The surface this nanobody covers is the N-terminal part of the anti-anti-sigma factor from Aestuariispira insulae: a short helix with its flanking loops, the strand that follows, and parts of a neighbouring strand and helix. Every structure and every shift in binding described here comes from computation, with no measurement to confirm it.

Target sequence: MRDEGWVKLIKFEGSRMYYDADDENGAKAVKLYGELTFNDHGSFNDLIEELSTGGTSNISCDLSGLEFIDSSGLGLLLLLTDRAKKNGWTLTFLKPQGQVAKMLKYTEISKQLALEE

Starting nanobody, numbered sequentially rather than by an antibody scheme: QVQLQESGGGSVQPGGSLTLSCAASGYIDGILATGWFRQAPGKENEGVAAILSESGKKTYADSVKGRFTISRDNAKDTVYLRMNSLKPEDTAIYYCASLKVPRGSGRLTTYWGQGTQVTVSS

The predicted pose of the binder on its target:
Amino acid sequence: MRDEGWVKLIKFEGSRMYYDADDENGAKAVKLYGELTFNDHGSFNDLIEELSTGGTSNISCDLSGLEFIDSSGLGLLLLLTDRAKKNGWTLTFLKPQGQVAKMLKYTEISKQLALEE
Amino acid sequence: QVQLQESGGGSVQPGGSLTLSCAASGYIDGILATGWFRQAPGKENEGVAAILSESGKKTYADSVKGRFTISRDNAKDTVYLRMNSLKPEDTAIYYCASLKVPRGSGRLTTYWGQGTQVTVSS
């Protein structure tokens, strides 16, 4: 039912991050939406806690709904990556678009993330 | 939680019109958007149109722009999809969906209706 999701249909309003996370084929599928900045630490920590209690070690994080990221937001992605290394999770980031793709490329942070385009 | 009931489906000839309704009930606080998705036999689900709760901004899939109009009646907690100039390719089960966020969280949840059949054939 949710194969295409909301990312192709709507643009989230406001300067904040939204996320969903569902179990798919023995893995956790995370999707991020909106904007990821310093002000989103709380919501991002909630996501990390959800993944930590979820019981799966195979996680994908779809960035296609994320319309903006700043340097603090990049730090949050790195925090998740470090948590994945510490916990032995396989973590892959998927489908960055527009400004987010440029930001990842420009800062060379993609070398520290398991990114698939 | 949130219950969604679609109505207004049916059979029409190409070029015809239908209006779908989606009535929401239950705990409807925190709805960010309500929209329509459709699924034809053997195909993946496709977003059709949506309306954002706060701003009322409307969005449409490219395949339906200019033919479909989404609208909302806040007094009835009902969202409508007026479908004009229908084509055989529009034949599908149409699902209403609401995107909700709990208070104090960024965690999204989608609630789905049961679907209503739209058939466009000669």
């Amino acid at each position: 039912m949710r194969d295409e999701g909301w990312v192709k249909l709507i643009k989230f309003e406001g300067s904040r991050m939204y996320y969903d996370a569902d179990d798919e084929n023995g893995a956790k599928a995370v999707k991020l939406y909106g904007e990821l900045t310093f002000n989103d630490h709380g919501s991002f920590n909630d996501l990390i806690e959800e993944l930590s209690t979820g019981g799966t070690s195979n996680i994908s994080c779809d960035l296609s709904g994320l319309e903006f990221i700043d340097s603090s937001g990049l730090g949050l992605l790195l925090l998740l990556t470090d948590r994945a290394k510490k916990n032995g999770w396989t973590l892959t980031f998927l489908k960055p678009q527009g400004q987010v793709a440029k930001m990842l490329k420009y800062t060379e942070i993609s070398k520290q993330l398991a990114l698939e385009e | 939680q949130v219950q969604l009931q679609e109505s207004g489906g049916g059979s029409v000839q190409p070029g015809g019109s239908l209006t779908l309704s989606c009535a929401a009930s239950g705990y409807i606080d925190g709805i960010l958007a309500t929209g329509w998705f459709r699924q034809a036999p053997g195909k993946e689900n496709e977003g059709v149109a949506a309306i954002l709760s706060e701003s009322g901004k409307k969005t449409y899939a490219d395949s339906v722009k200019g033919r479909f109009t989404i609208s909302r009646d806040n007094a009835k907690d009902t969202v409508y999809l007026r479908m004009n100039s229908l084509k055989p390719e529009d034949t599908a089960i149409y699902y209403c969906a609401s995107l909700k966020v709990p208070r104090g969280s960024g965690r999204l949840t989608t609630y789905w209706g049961q679907g209503t059949q739209v058939t466009v054939s000669s």

At the start, the binder's CDR3 runs along the target strand, with the backbones of G106 and L108 hydrogen bonding to target Y19. Binder F37, A97 and L99 gather around target W6, while CDR2 lies against target L9, I10 and E13. Each step edits the best design so far, which I call the template. All edits are in the binder.

With L52→Q/K57→E introduced in CDR2, predicted affinity rises, and this becomes the template. L52 packs on target I10 and E13. Glutamine keeps the I10 contact and trades E13 for a hydrogen bond to the backbone of target K11. Position 57 has no steady contact either way, and some packing on target M1 disappears. The new bond is a plausible cause, but the edits are not separated.

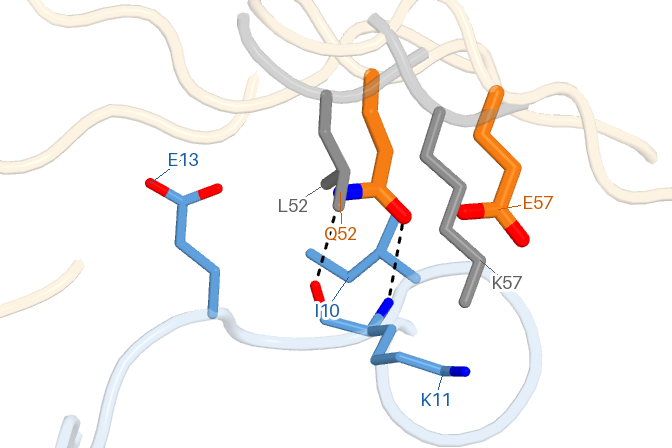
L52→Q/K57→E near target I10, K11 and E13, with old side chains gray, new ones orange and target residues blue. Each close-up shows one of several predicted models, with close polar atoms joined by dashes; the discussion ignores those that don't recur across predictions.

Next comes R107→W in CDR3, and modelled binding worsens sharply. Arginine packs along target Y19, D20 and A21, hydrogen bonds to the A21 backbone and forms a salt bridge with target E50. Tryptophan retains much of the packing but neither polar interaction, which suggests that bulk cannot replace a charged hydrogen bond donor here. The template keeps R107.

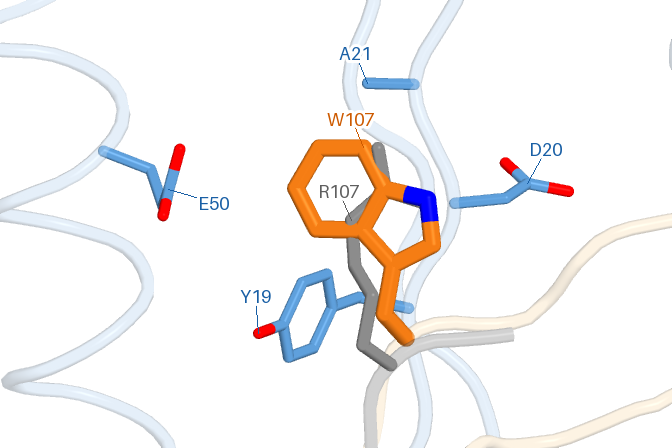
R107→W beside target Y19, D20, A21 and E50.

The G106→N/T110→E variant should bind less tightly than the template, so it is set aside. Asparagine keeps glycine's backbone bond to target Y19 and adds hydrogen bonds to target S43 and the M17 backbone, though binder S105 loses its bond to target R16. Further along CDR3, T110 packs on and hydrogen bonds to target W6, whereas glutamate does neither and puts negative charge near target D20. That repulsion and the lost W6 contact may outweigh whatever asparagine offers.

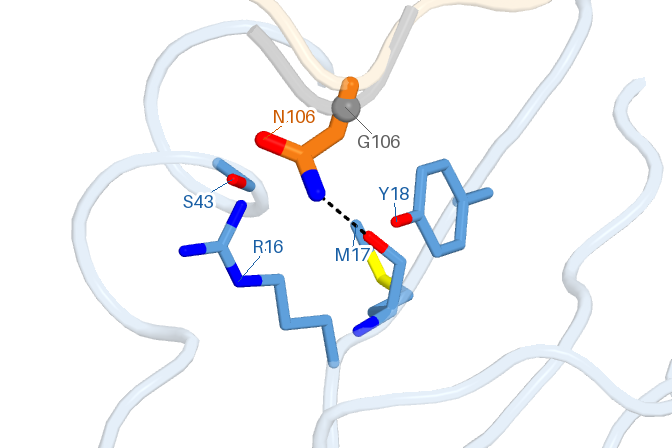
G106→N among target R16, M17, Y18 and S43.

The computed effect of L99→V on binding is strongly negative. This CDR3 leucine rests against target W6 and F12, and with valine the complex has no reliable modelled arrangement. Valine is shorter and branches nearer the backbone, so it may fill the space by those rings poorly. Leucine stays.

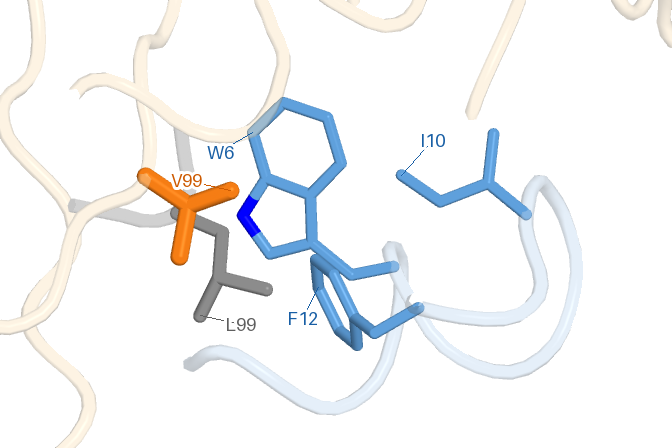
L99→V with target W6, I10 and F12.

With R107→G/T110→A in place, predicted affinity falls steeply, and the pair is discarded. The model cannot place this binder with confidence, so new contacts are unknown. Glycine removes the side chain that reaches target E50, and alanine removes the hydroxyl suited to bonding with target W6. Either loss could matter.

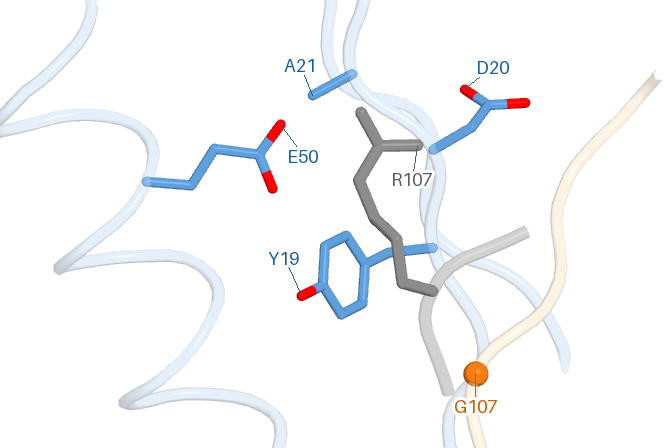
R107→G near target Y19, D20, A21 and E50, with the variant laid onto the earlier design's pose.

For G106→L, binding is predicted to worsen greatly, and the template stands. Glycine holds target Y19 through its backbone alone, while the leucine variant yields no trustworthy complex. My inference is that a bulky side chain unable to hydrogen bond is a poor neighbour for target S43 and the M17 backbone.

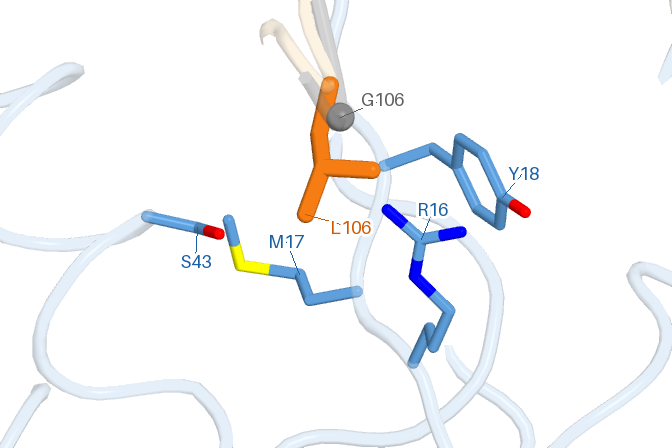
G106→L beside target R16, M17, Y18 and S43.

The R107→I/T110→G variant should bind far less tightly than the template and is dropped. Its placement is again uncertain. Isoleucine cannot reproduce arginine's salt bridge to target E50, and glycine has no side chain to offer target W6. The shares of the two edits remain unknown.

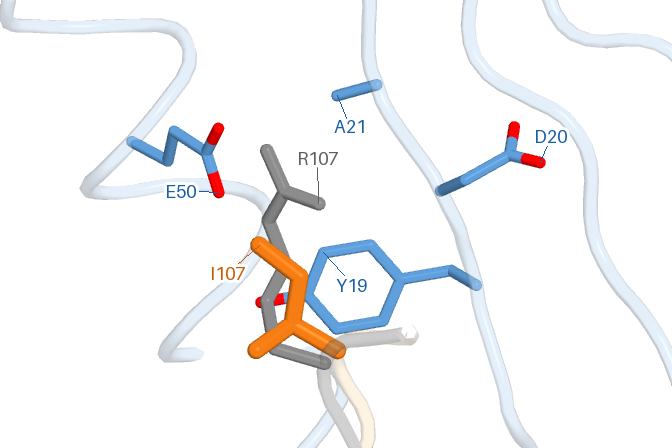
R107→I with target Y19, D20, A21 and E50.

The modelled effect of T34→E in CDR1 is about neutral. Threonine only grazes target W6, and glutamate does the same, so the position seems peripheral enough to tolerate a charge. The edit is not carried forward.

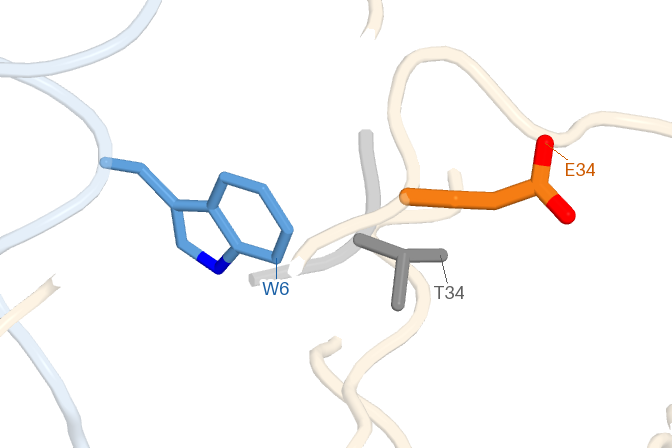
T34→E near target W6.

With L108→Y/T110→S introduced, computed affinity drops a long way, and neither edit is kept. L108 nestles among the target aromatics F12, Y18, Y19 and Y33, but the variant has no dependable docked structure. Tyrosine may be too large for that pocket, and serine lacks threonine's methyl group for packing on target W6. This step cannot distinguish the two explanations.

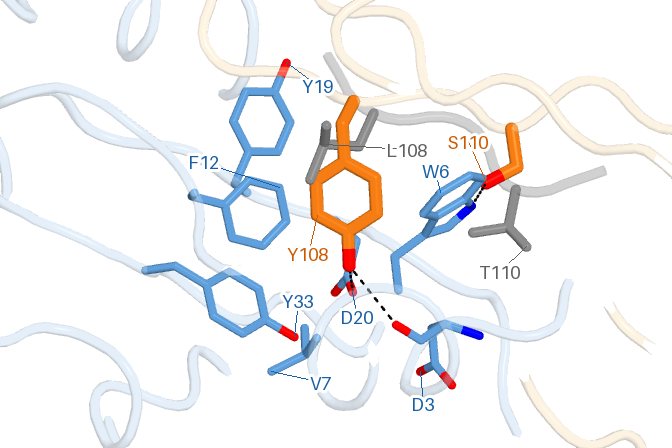
L108→Y/T110→S amid target D3, W6, V7, F12, Y19, D20 and Y33.

Turning to L108→V, predicted binding holds about level. Valine gives up packing on target F12 and Y19 but still meets Y18 and Y33, and the backbone bond to Y19 survives. A smaller aliphatic residue appears sufficient as long as the strand pairing remains. With no clear gain, the template keeps leucine.

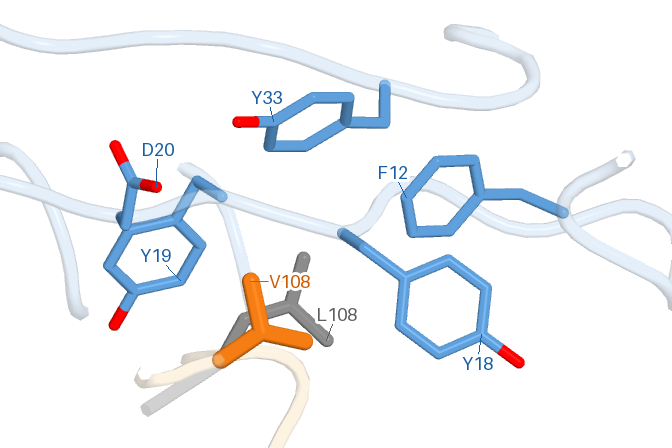
L108→V among target F12, Y18, Y19, D20 and Y33.

The I28→T/E57→W variant should bind more tightly, and it becomes the template. Position 28 in CDR1 makes no steady contact before or after. In CDR2, tryptophan packs on target K11, which glutamate does not, while binder R107 loses its packing on target D20. An aromatic ring against lysine's long aliphatic stem is a reasonable source of the gain, though neither edit is tested alone.

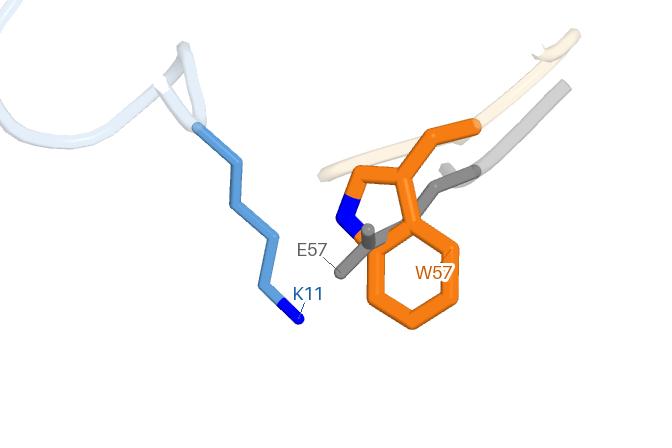
E57→W beside target K11.

The predicted effect of G106→Q/L108→V is roughly neutral, so the template is unchanged. Glutamine adds packing on target R16, Y18 and S43 and hydrogen bonds to S43 and the M17 backbone, while binder S105 loses its R16 bond. Valine again lets go of target F12, and both positions keep their backbone bonds to Y19. Since valine alone is about neutral on the earlier template, glutamine is probably tolerated without adding much.

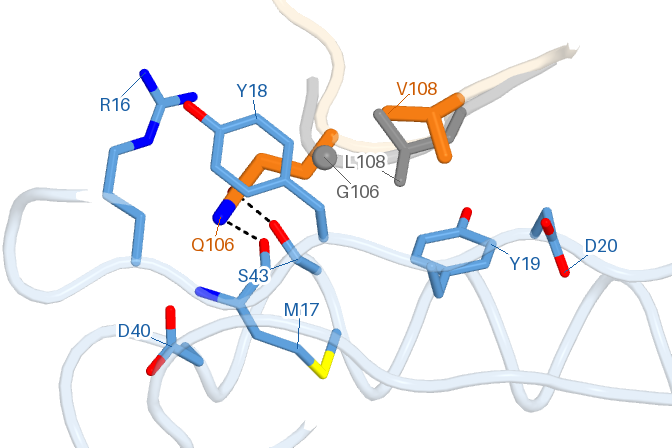
G106→Q/L108→V with target R16, M17, Y18, Y19, D20, D40 and S43.

With L99→V introduced on this newer template, modelled affinity falls sharply, and leucine is retained. This time the contacts can be read: valine still touches target W6 but no longer reaches F12. That fits a need for leucine's length and shape, without proving that the F12 contact itself is responsible.

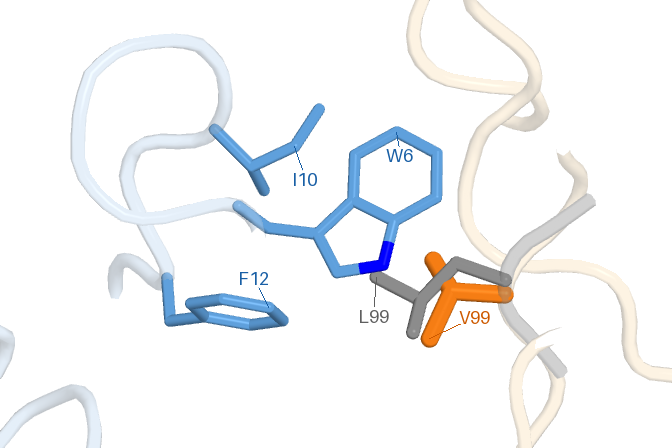
L99→V near target W6, I10 and F12.

The next edit is G35→S in CDR1, and computed binding worsens markedly. Glycine only brushes target W6. Serine packs against it, but framework residue F37 loses contact with target L9. The likely reading is that glycine leaves room for the tryptophan, and even a small side chain disturbs how the helix seats. G35 stays.

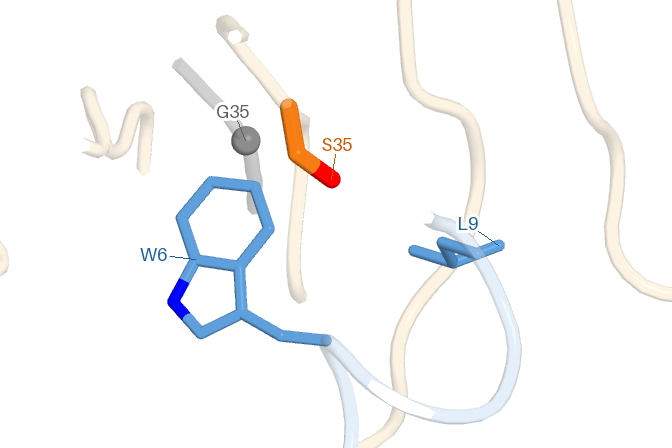
G35→S beside target W6 and L9.

The G106→T variant should bind more tightly than the template, and it takes over that role. Threonine preserves the backbone bond to target Y19, packs on M17 and Y18, and hydrogen bonds to S43 and the M17 backbone. Binder S105 loses its R16 bond and L99 its F12 contact, apparently at an affordable cost. Asparagine and glutamine make similar bonds, so threonine's compact shape may be its advantage, although those two appear only alongside other edits.

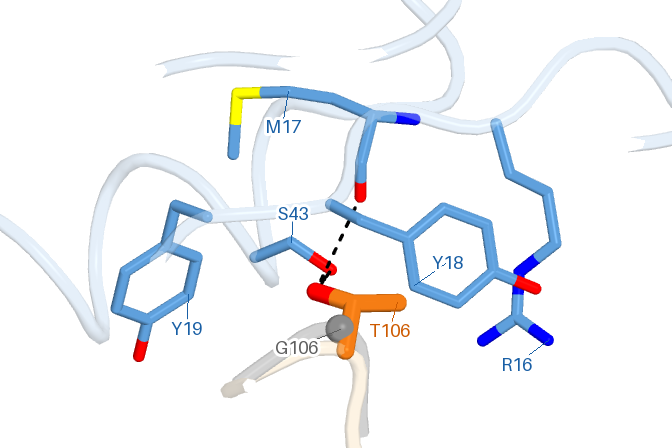
G106→T among target R16, M17, Y18, Y19 and S43.

The expected effect of W57→D/R107→L on binding is strongly negative, and both edits are left behind. No convincing complex emerges. In this template W57 only skims target K11, while R107 still bonds to target E50 and the A21 backbone. Losing arginine is the likelier cause, given the other replacements there, but aspartate may contribute.

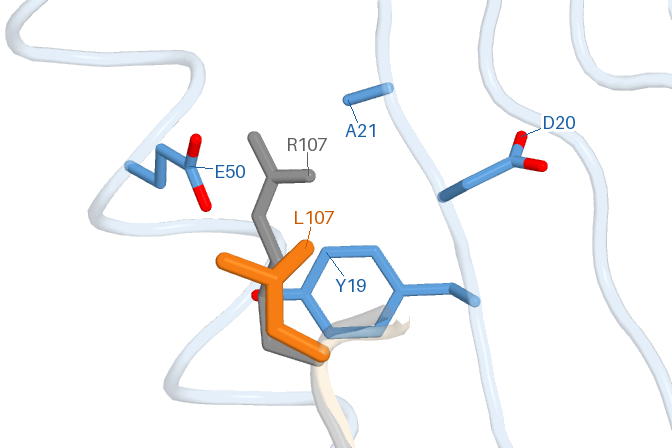
R107→L with target Y19, D20, A21 and E50.

With T106→I introduced, predicted affinity falls heavily, so threonine stays. Isoleucine packs more widely, from target R16 through Y19 and onto S43, and keeps the Y19 backbone bond. It loses the hydrogen bonds to S43 and the M17 backbone. Both residues are beta-branched, so the comparison points to threonine's hydroxyl and agrees with the leucine result: extra packing seems not to pay for covering polar groups without bonding to them.

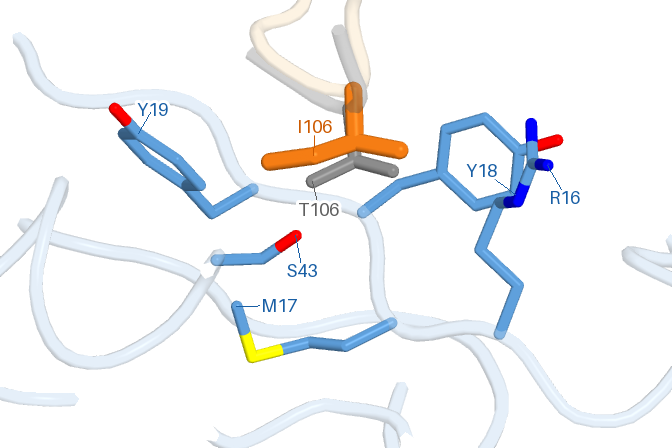
T106→I beside target R16, M17, Y18, Y19 and S43.

As for L99→V/L108→P, modelled binding worsens greatly, and the template holds. The binder adopts a different pose, with valine on target W6 and L9 and proline touching only W6. The aromatic pocket contacts and Y19 backbone bond at 108 are gone. Proline has no backbone NH for strand pairing, but L99→V is damaging by itself, so proline's share is unclear.

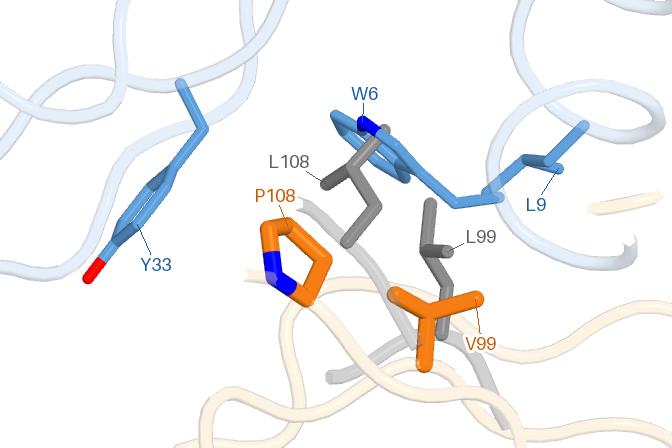
L99→V/L108→P near target W6, L9 and Y33, with the old binder laid onto the new pose.

The L108→F variant should bind far less tightly than the template and is not adopted. Phenylalanine keeps all of leucine's contacts and adds target W6 and D20, so the contacts alone do not explain the result. Crowding is a possibility, consistent with valine being tolerated and the tyrosine variant faring badly.

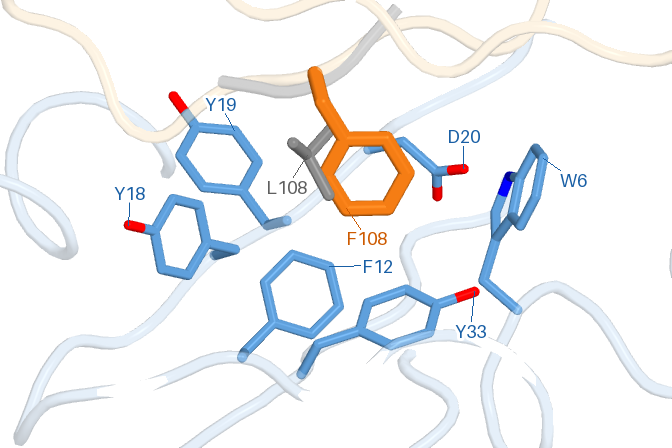
L108→F amid target W6, F12, Y18, Y19, D20 and Y33.

The best design overall carries I28→T/L52→Q/K57→W/G106→T relative to the start. It is predicted to bind far better than the starting nanobody, with a confidently modelled interface.

Final sequence: QVQLQESGGGSVQPGGSLTLSCAASGYTDGILATGWFRQAPGKENEGVAAIQSESGWKTYADSVKGRFTISRDNAKDTVYLRMNSLKPEDTAIYYCASLKVPRGSTRLTTYWGQGTQVTVSS

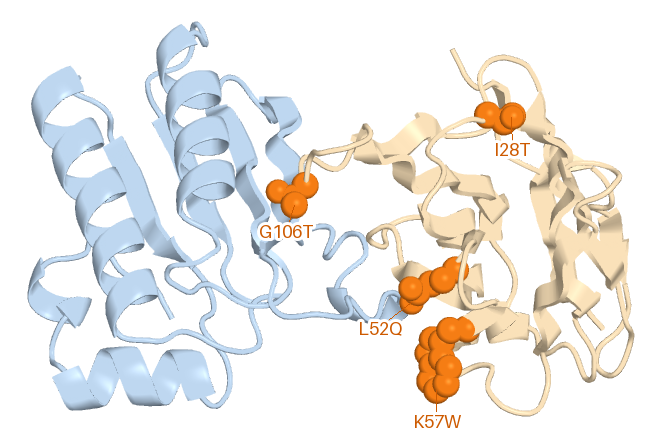
The whole final complex, with the target pale blue, the binder pale orange and side chains that differ from the start as orange spheres.

For this target, the predictions favor a CDR3 paired with the backbone of target Y19, with distinct chemistry at each position. Binder 106 does best with threonine, a compact polar residue that bonds to target S43 and the M17 backbone. Position 107 calls for arginine, reaching target E50 and the A21 backbone. Position 108 suits leucine or valine against target Y18 and Y33.

Around target W6, the predictions favor leucine at binder 99 and the open space of glycine at 35, with F37 and A97 supplying packing. T110 is worth keeping for its bond to W6, though it is never edited alone. In CDR2, Q52 and T59 bond to the target backbone at K11 and L9, while the case for W57 and T28 is weaker because neither makes a steady contact in the final model. The things to avoid are purely hydrophobic side chains at 106, loss of arginine at 107, aromatics or proline at 108, valine at 99, added bulk at 35 and, probably, negative charge at 110 near target D20.